The starting design was an antibody Fv modelled against the putative copper-exporting P-type ATPase A from Methanosarcinaceae, with its CDRs gathered around a methionine-bearing loop and the start of the following helix.

Target sequence: MTQEIININGMMCGHCQATVEKAIKAVKGVKNVKVDLEKKQAAVEYDDAATDMSKIKKAVTDAGYEVVV

Starting design: VH: QVQLQQSRAELARPGASVKMSCKASGYTYTGYTIQWVKQRPGQALEWIGYIDMSNGYTKNNQKFKDKATLTADKSSSTAYMQLSSLTSDDSAVYYCARMDYDIMYWGQGTTLTVSS VL: DIVLTQSPAILSVTPGDSVSLSCRASQSVEDAFHWYQQRSHESPRLLITYATTLESGIPSRFSGNGSGTDFTLNINSVETEDFGMYFCQQPHRNTITFGGGTKLEIK

Here is the predicted structure of the unmutated complex.
């Protein structure tokens, strides 16, 4: 299991937080996600045999939010 | 006890620029945004954009991307909006509003009059 | 882009009437949907969050329902203090959209 932090711009409200959590949870291989709206971060735990950060970051951008590079 | 104090009414000429302010006070949470909203007399509210007070990130409604510039001074908890190339269509009340999660706390509005 | 369409634009009533204000989204917003009141010469005031949750201090004659695309604000037995503008609002993809508003006026 791999744990990573993603910095995300554009999360301004609780609906944004929920949307990002749903988008990341829907990626096959993701075990857990926790979005911190105050820190503008998503903490993600995933199986690196099943997925990778590229797919997880794409889920965030497809949902309409910016991943900070 | 959250309060937003907006700057005084502005009178400007066509083609000029104005910069109005929104000072937030009475809060303990630091991860908030300041939203800016335009309302012409008798008209609907138009969302202009926001600034994230924690990191300076901005997002504008595409309609206003060349009209409005959003900035902030974190040390004074003050957000600013500059409107450029003013026309009579810019005459309106401009609200700032602080968003904490899903709740907006509104300022009193700043009236801008653009007159030749 | 989500468009919020409010109807009617103007609603003329006598105090004591019960009324319903409509707001329709061009695509589903689930329950991420809020109602505001704006009395003359005042800043907007939050009435209802998430389509149905009445905010603290708002009279119980106000209620909201709906989900997805069709939302309604109800006012049972309109009082004179209720006249003014009502608008709906939703967040979507890091943006905010407002409806065009319904003016509630005395007949």

All structures and outcomes here were computed rather than measured, with each mutation's effect judged from the predicted interface. Numbering is sequential along each chain. Binder residues carry VH or VL, and all others belong to the target.

M12 sat at the centre, surrounded by VH T33, VH Y50, VH M99 and VL I96. On one flank, VH D52 formed a salt bridge with K40, and VH Y57 lay against N9 and G10. On the other, VL A32 and VL P91 met the helix at H15.

## Variant 1

VH D52->G + VH Y101->F + VH D102->W + VL Y50->R weakened the modelled interaction. No reliable pose emerged, so the new contacts were unknown. Both aspartates had made polar contacts, VH D52 with K40 and VH D102 with the backbone of G14 and H15. Losing them was a plausible cause, though no mutation was isolated.

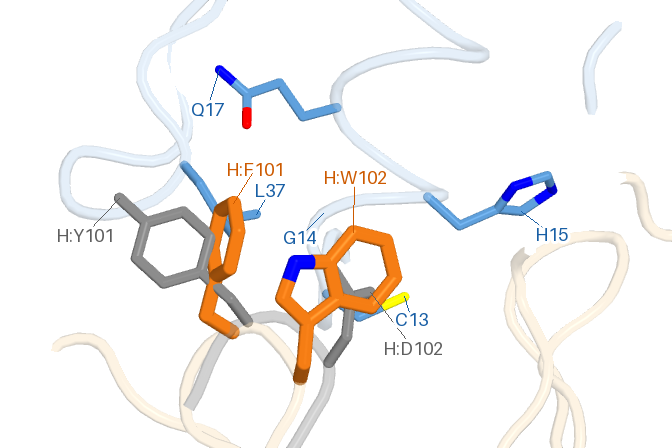
VH Y101->F and VH D102->W with G14, H15 and L37, showing old side chains in gray, new ones in orange and target residues in blue. Throughout, dashed lines are the polar contacts of just the one model drawn; a bond that most other predictions lack is treated as absent in the text.

## Variant 2

The predicted effect of VL E30->D, in CDR-L1, was neutral. The shorter acid gave up the salt bridge to K22, while VL N94 gained a hydrogen bond to the G10 backbone. Either the bridge was worth little or the two changes offset each other.

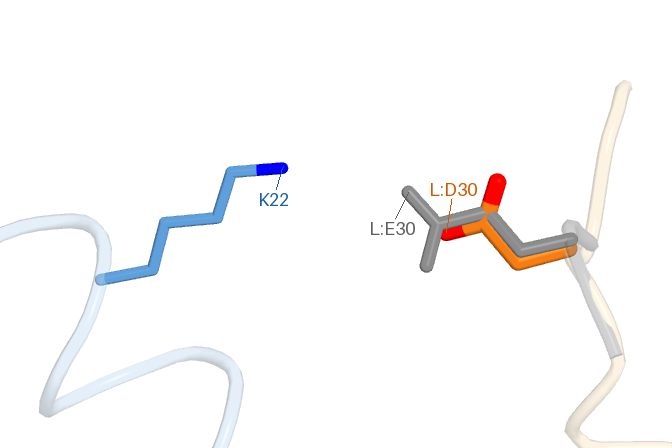
VL E30->D with target K22.

## Variant 3

VH Y29->H, in CDR-H1, left the modelled interaction about the same. Histidine rested against E38 as tyrosine had, suggesting that either ring served. The starting design remained the parent sequence.

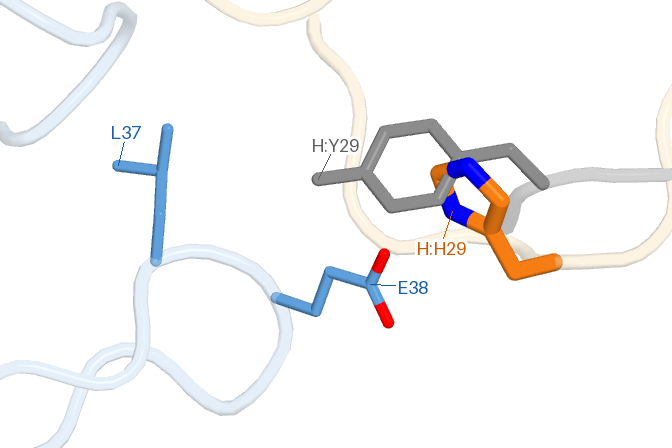
VH Y29->H with target L37 and E38.

## Variant 4

With VH Q35->W + VH M99->V + VL A32->Y + VL T95->I, the Fv was expected to be a much weaker binder. It could not be placed on the target with confidence. VH M99 had touched M12 and C13, VL A32 had met H15, and the other two had grazed M12. Adding two large rings while shortening the methionine may have spoiled the central fit.

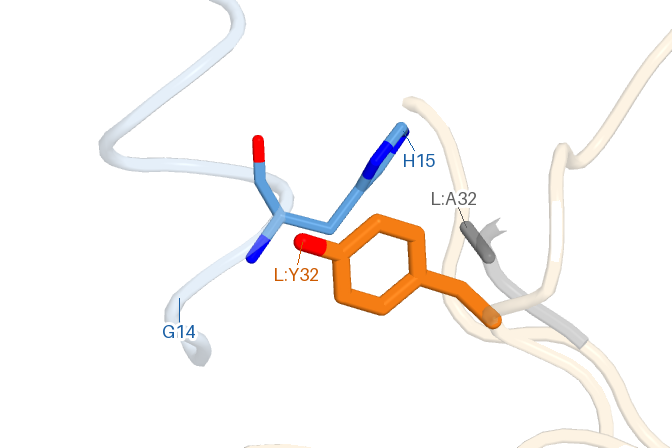
VL A32->Y with target G14 and H15.

## Variant 5

VH Y50->F, in CDR-H2, strengthened the modelled interaction and gave the new parent sequence. Without its hydroxyl, the ring kept M12 and also reached G10, so a wholly nonpolar group probably suited this spot beside the methionine. CDR-L3 contacts shifted too. VL R93 exchanged its hydrogen bond to the D62 backbone for contact with A63 and a backbone hydrogen bond to Y65, and VL N94 stopped packing against G10.

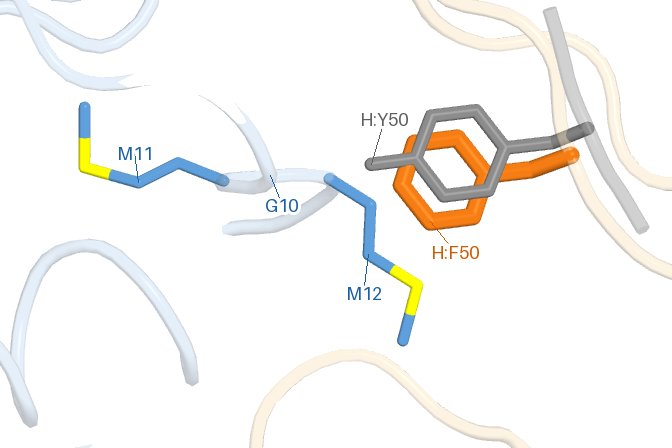
VH Y50->F with target G10, M11 and M12.

## Variant 6

VH Y101->K + VH I103->N + VL D31->N + VL P91->I had a positive predicted effect, and all four mutations entered the parent sequence. In CDR-H3, VH K101 preserved the tyrosine's main-chain hydrogen bond with G14 and its contact with L37. Neither VH 103 nor VL 31 engaged the target steadily, before or after.

VL I91 only brushed M12, C13 and H15, whereas proline had rested on H15. Its neighbour VL H92 gained a hydrogen bond to H15, and VL R93 lost its bond to Y65. These contacts did not clearly explain the gain, and no single mutation could be credited.

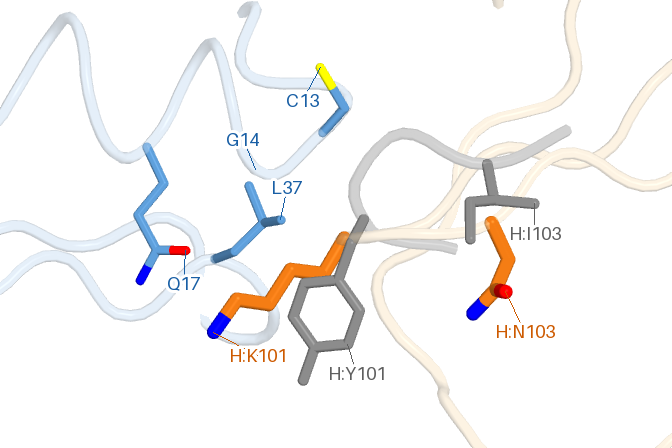
VH Y101->K and VH I103->N with target C13, G14, Q17 and L37.

## Variant 7

After VH T33->I + VH D52->E + VL R93->N + VL I96->P, the modelled interaction became much weaker. The VH mutations looked harmless: isoleucine touched G10 as well as M12, and glutamate kept the K40 salt bridge while bonding to the G10 backbone. However, VL N93 lacked the arginine's hydrogen bonds with H15 and A63, VL P96 let go of M12, and VH K101 lost its bond with G14. Those losses probably outweighed the added contacts.

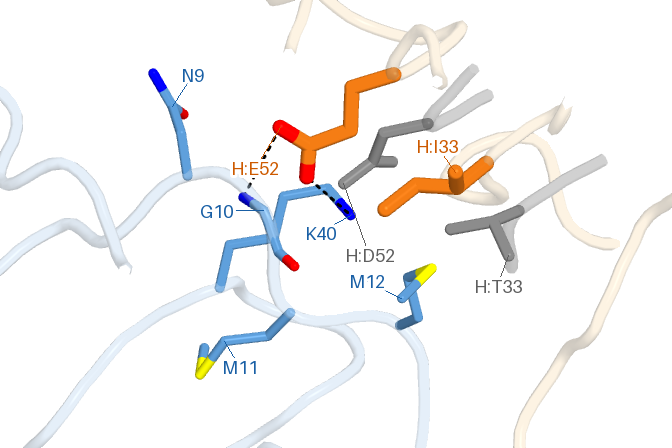
VH D52->E and VH T33->I with target G10, M12 and K40.

## Variant 8

VH D52->W, in CDR-H2, had a strongly negative predicted effect. No dependable pose remained. Tryptophan could not replace the salt bridge to K40 and needed far more room, so lost charge, added bulk or both may have been responsible.

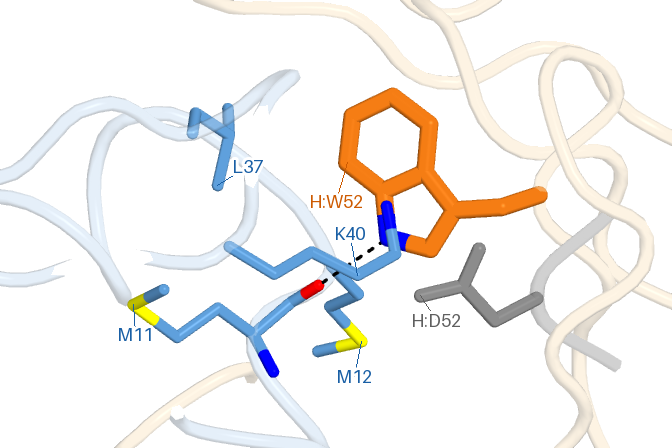
VH D52->W with target M11, M12, L37 and K40.

## Variant 9

VH G31->A + VH D52->A + VH K101->Y + VL N94->Q was expected to give a much weaker binder. K40 lost both its salt bridge and its hydrogen bond from the VH G31 backbone, although VH S54 supplied a new bond and VH A31 touched E38. The restored VH Y101 made the same contacts as lysine, and VL Q94 retained G10 and Y65. The disruption around K40 seemed the likeliest cause, but the glutamine could have contributed.

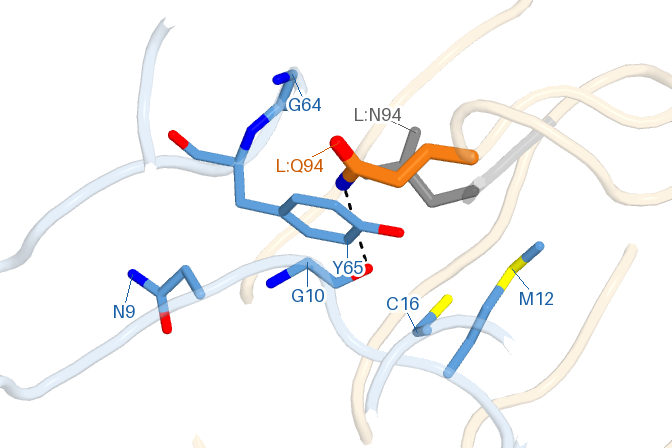
VL N94->Q with target G10, M12 and Y65.

## Variant 10

VL A32->L, in CDR-L1, made the modelled interaction far weaker. Leucine still met H15, but VL H92 lost its hydrogen bond there and VH K101 came away from L37. With contacts lost in both chains, the larger side chain may have pushed the target out of position.

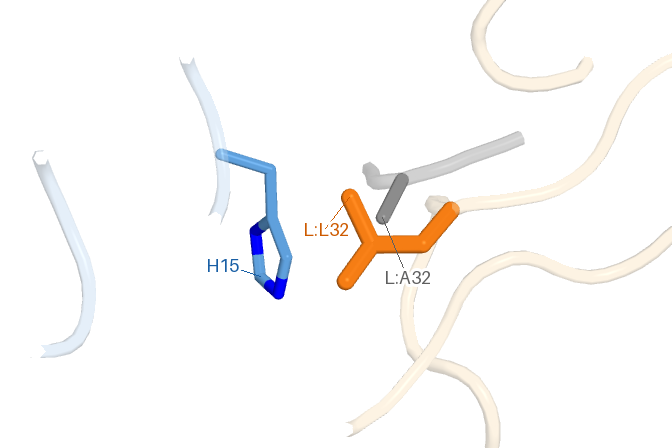
VL A32->L with target H15.

## Variant 11

VH T30->R, in CDR-H1, had essentially no predicted effect. Arginine only skimmed E38, as threonine had in the parent sequence. An opposite charge nearby was not enough to produce a salt bridge.

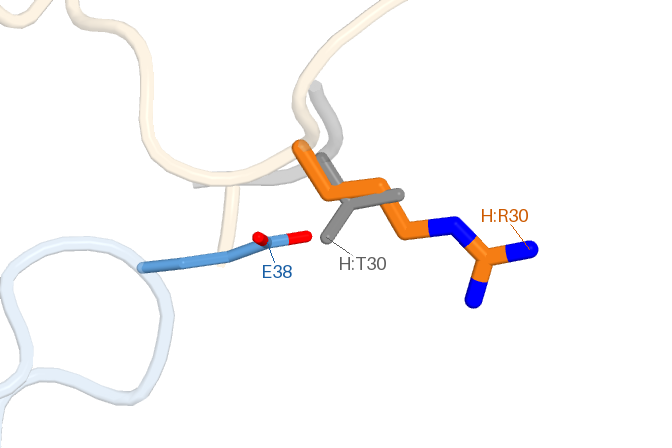
VH T30->R with target E38.

## Variant 12

For VH Y57->L, in CDR-H2, the predicted effect was strongly negative. Tyrosine had covered N9 and G10, and with leucine the complex had no well-defined arrangement. Glycine leaves its backbone accessible to a flat ring, and a branched side chain was probably a poor substitute.

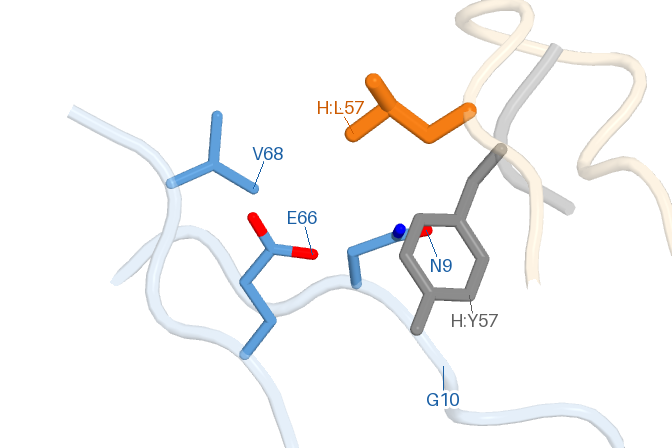
VH Y57->L with target N9, G10, E66 and V68.

## Variant 13

The modelled interaction hardly changed with VL I91->V, in CDR-L3. Valine settled against M12, which isoleucine had only brushed, and the bond from VL H92 to H15 disappeared. Either branched aliphatic residue appeared acceptable, and the parent sequence kept isoleucine.

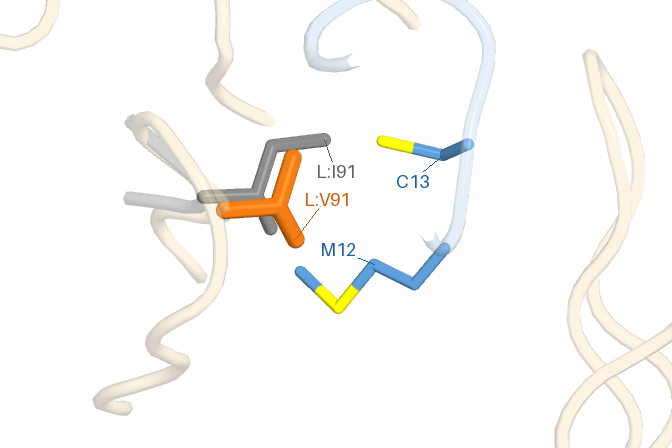
VL I91->V with target M12 and C13.

## Variant 14

With VH Y57->R, the Fv was expected to be a far weaker binder. Arginine kept N9 and reached V68 but left G10, while VL Y50 picked up a contact with H15. As with leucine, the result suggested that the ring over G10 mattered.

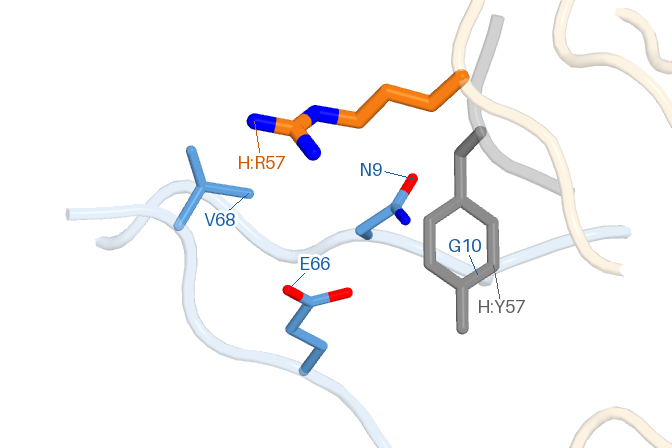
VH Y57->R with target N9, G10, E66 and V68.

## Variant 15

VL N94->Q, this time alone, weakened the modelled interaction. The longer CDR-L3 amide lay against G10 and Y65 but lacked asparagine's hydrogen bond to the G10 backbone. Glutamine had made that bond in variant 9, so the extra methylene probably made the fit less favorable without ruling the bond out.

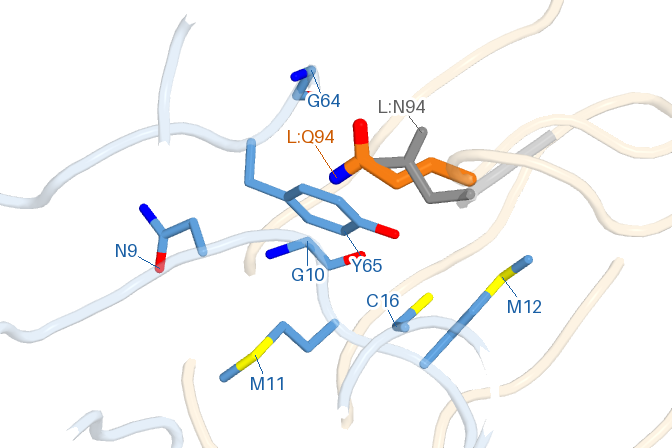
VL N94->Q with target G10, G64 and Y65.

## Variant 16

VH Y29->E + VL I91->R + VL N94->L + VL I96->V had a large negative predicted effect. VH E29 put an acid beside E38, VL R91 brought a charge against C13, and VL L94 could not make asparagine's bond to G10. VL V96 kept M12. H15 lost its bond to VL H92 but gained contacts from VL E30 and VL Y50. Charge repulsion, a charge in nonpolar surroundings and the missing amide were all plausible causes.

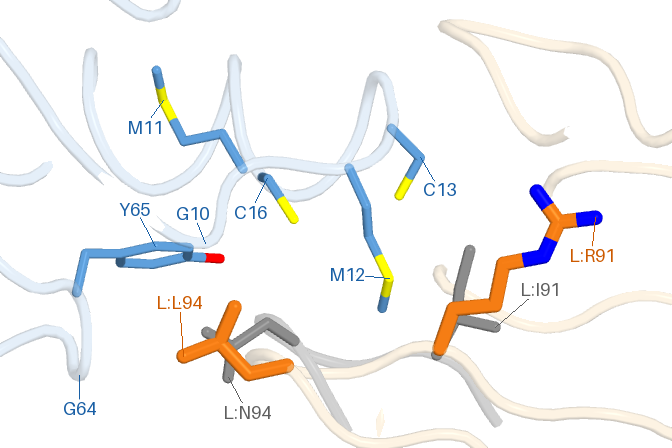
VL N94->L and VL I91->R with target G10, M12, C13 and Y65.

## Variant 17

VL H92->R, in CDR-L3, was expected to bind about as well as the parent sequence. Arginine leaned on H15 in place of hydrogen bonding to it, suggesting that the bond was replaceable.

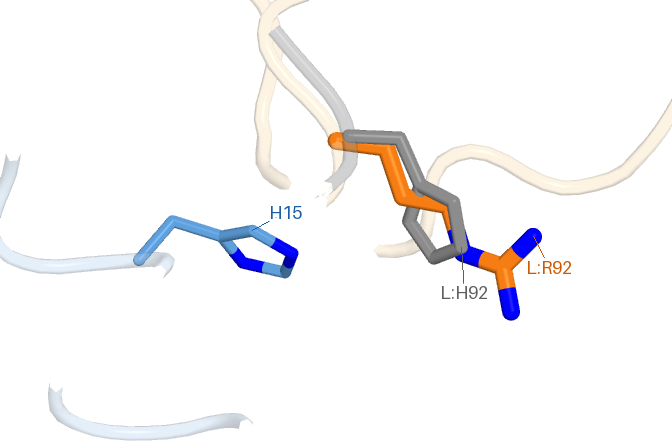
VL H92->R with target H15.

## Variant 18

VH Y57->F left the modelled interaction essentially unchanged. Phenylalanine covered N9 and G10 as tyrosine had, and the bond from VL H92 to H15 again vanished without evident cost. Set beside leucine and arginine, this indicated that the ring mattered and the hydroxyl added little.

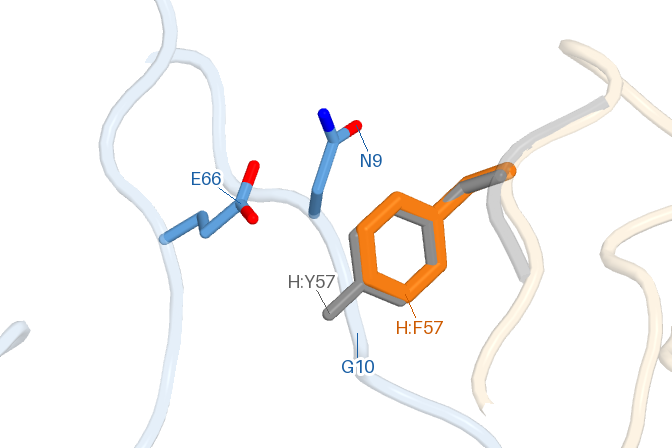
VH Y57->F with target N9, G10 and E66.

## The resulting design

The best design was variant 6, which differed from the start by VH Y50->F + VH Y101->K + VH I103->N + VL D31->N + VL P91->I. It was expected to be a much stronger binder than the starting Fv, although its interface was predicted with only moderate confidence.

Final design: VH: QVQLQQSRAELARPGASVKMSCKASGYTYTGYTIQWVKQRPGQALEWIGFIDMSNGYTKNNQKFKDKATLTADKSSSTAYMQLSSLTSDDSAVYYCARMDKDNMYWGQGTTLTVSS VL: DIVLTQSPAILSVTPGDSVSLSCRASQSVENAFHWYQQRSHESPRLLITYATTLESGIPSRFSGNGSGTDFTLNINSVETEDFGMYFCQQIHRNTITFGGGTKLEIK

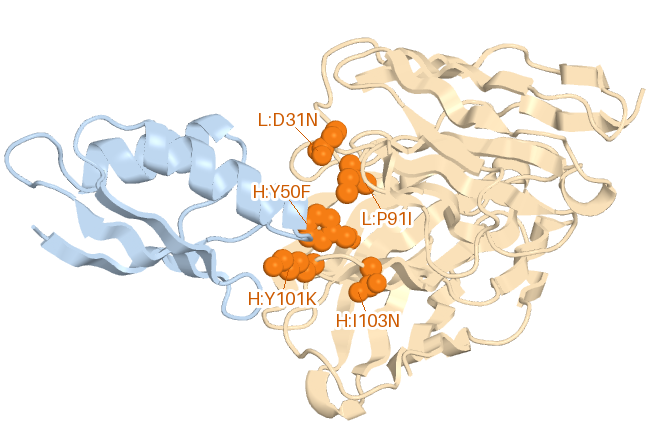
The whole final complex, with the target in pale blue, the binder in pale orange and side chains that differ from the start as orange spheres.

The predictions favored a largely nonpolar pocket for M12, formed by VH T33, VH F50, VH M99 and VL I96. Phenylalanine at VH 50 was the only gain traced to a single mutation. Around that pocket they favored an aromatic ring at VH 57 over N9 and G10, aspartate at VH 52 facing K40, asparagine at VL 94 for the G10 backbone, and a small residue at VL 32 against H15. VH 101 held G14 and L37 as either lysine or tyrosine. VL R93 bonded with H15 and A63, though it was never changed alone.

The models tolerated the single substitutions tried at VH 29, VH 30, VL 30 and VL 92, as well as valine at VL 91. They argued against adding bulk at VL 32, putting a large neutral residue at VH 52, lengthening the amide at VL 94, or removing the ring at VH 57.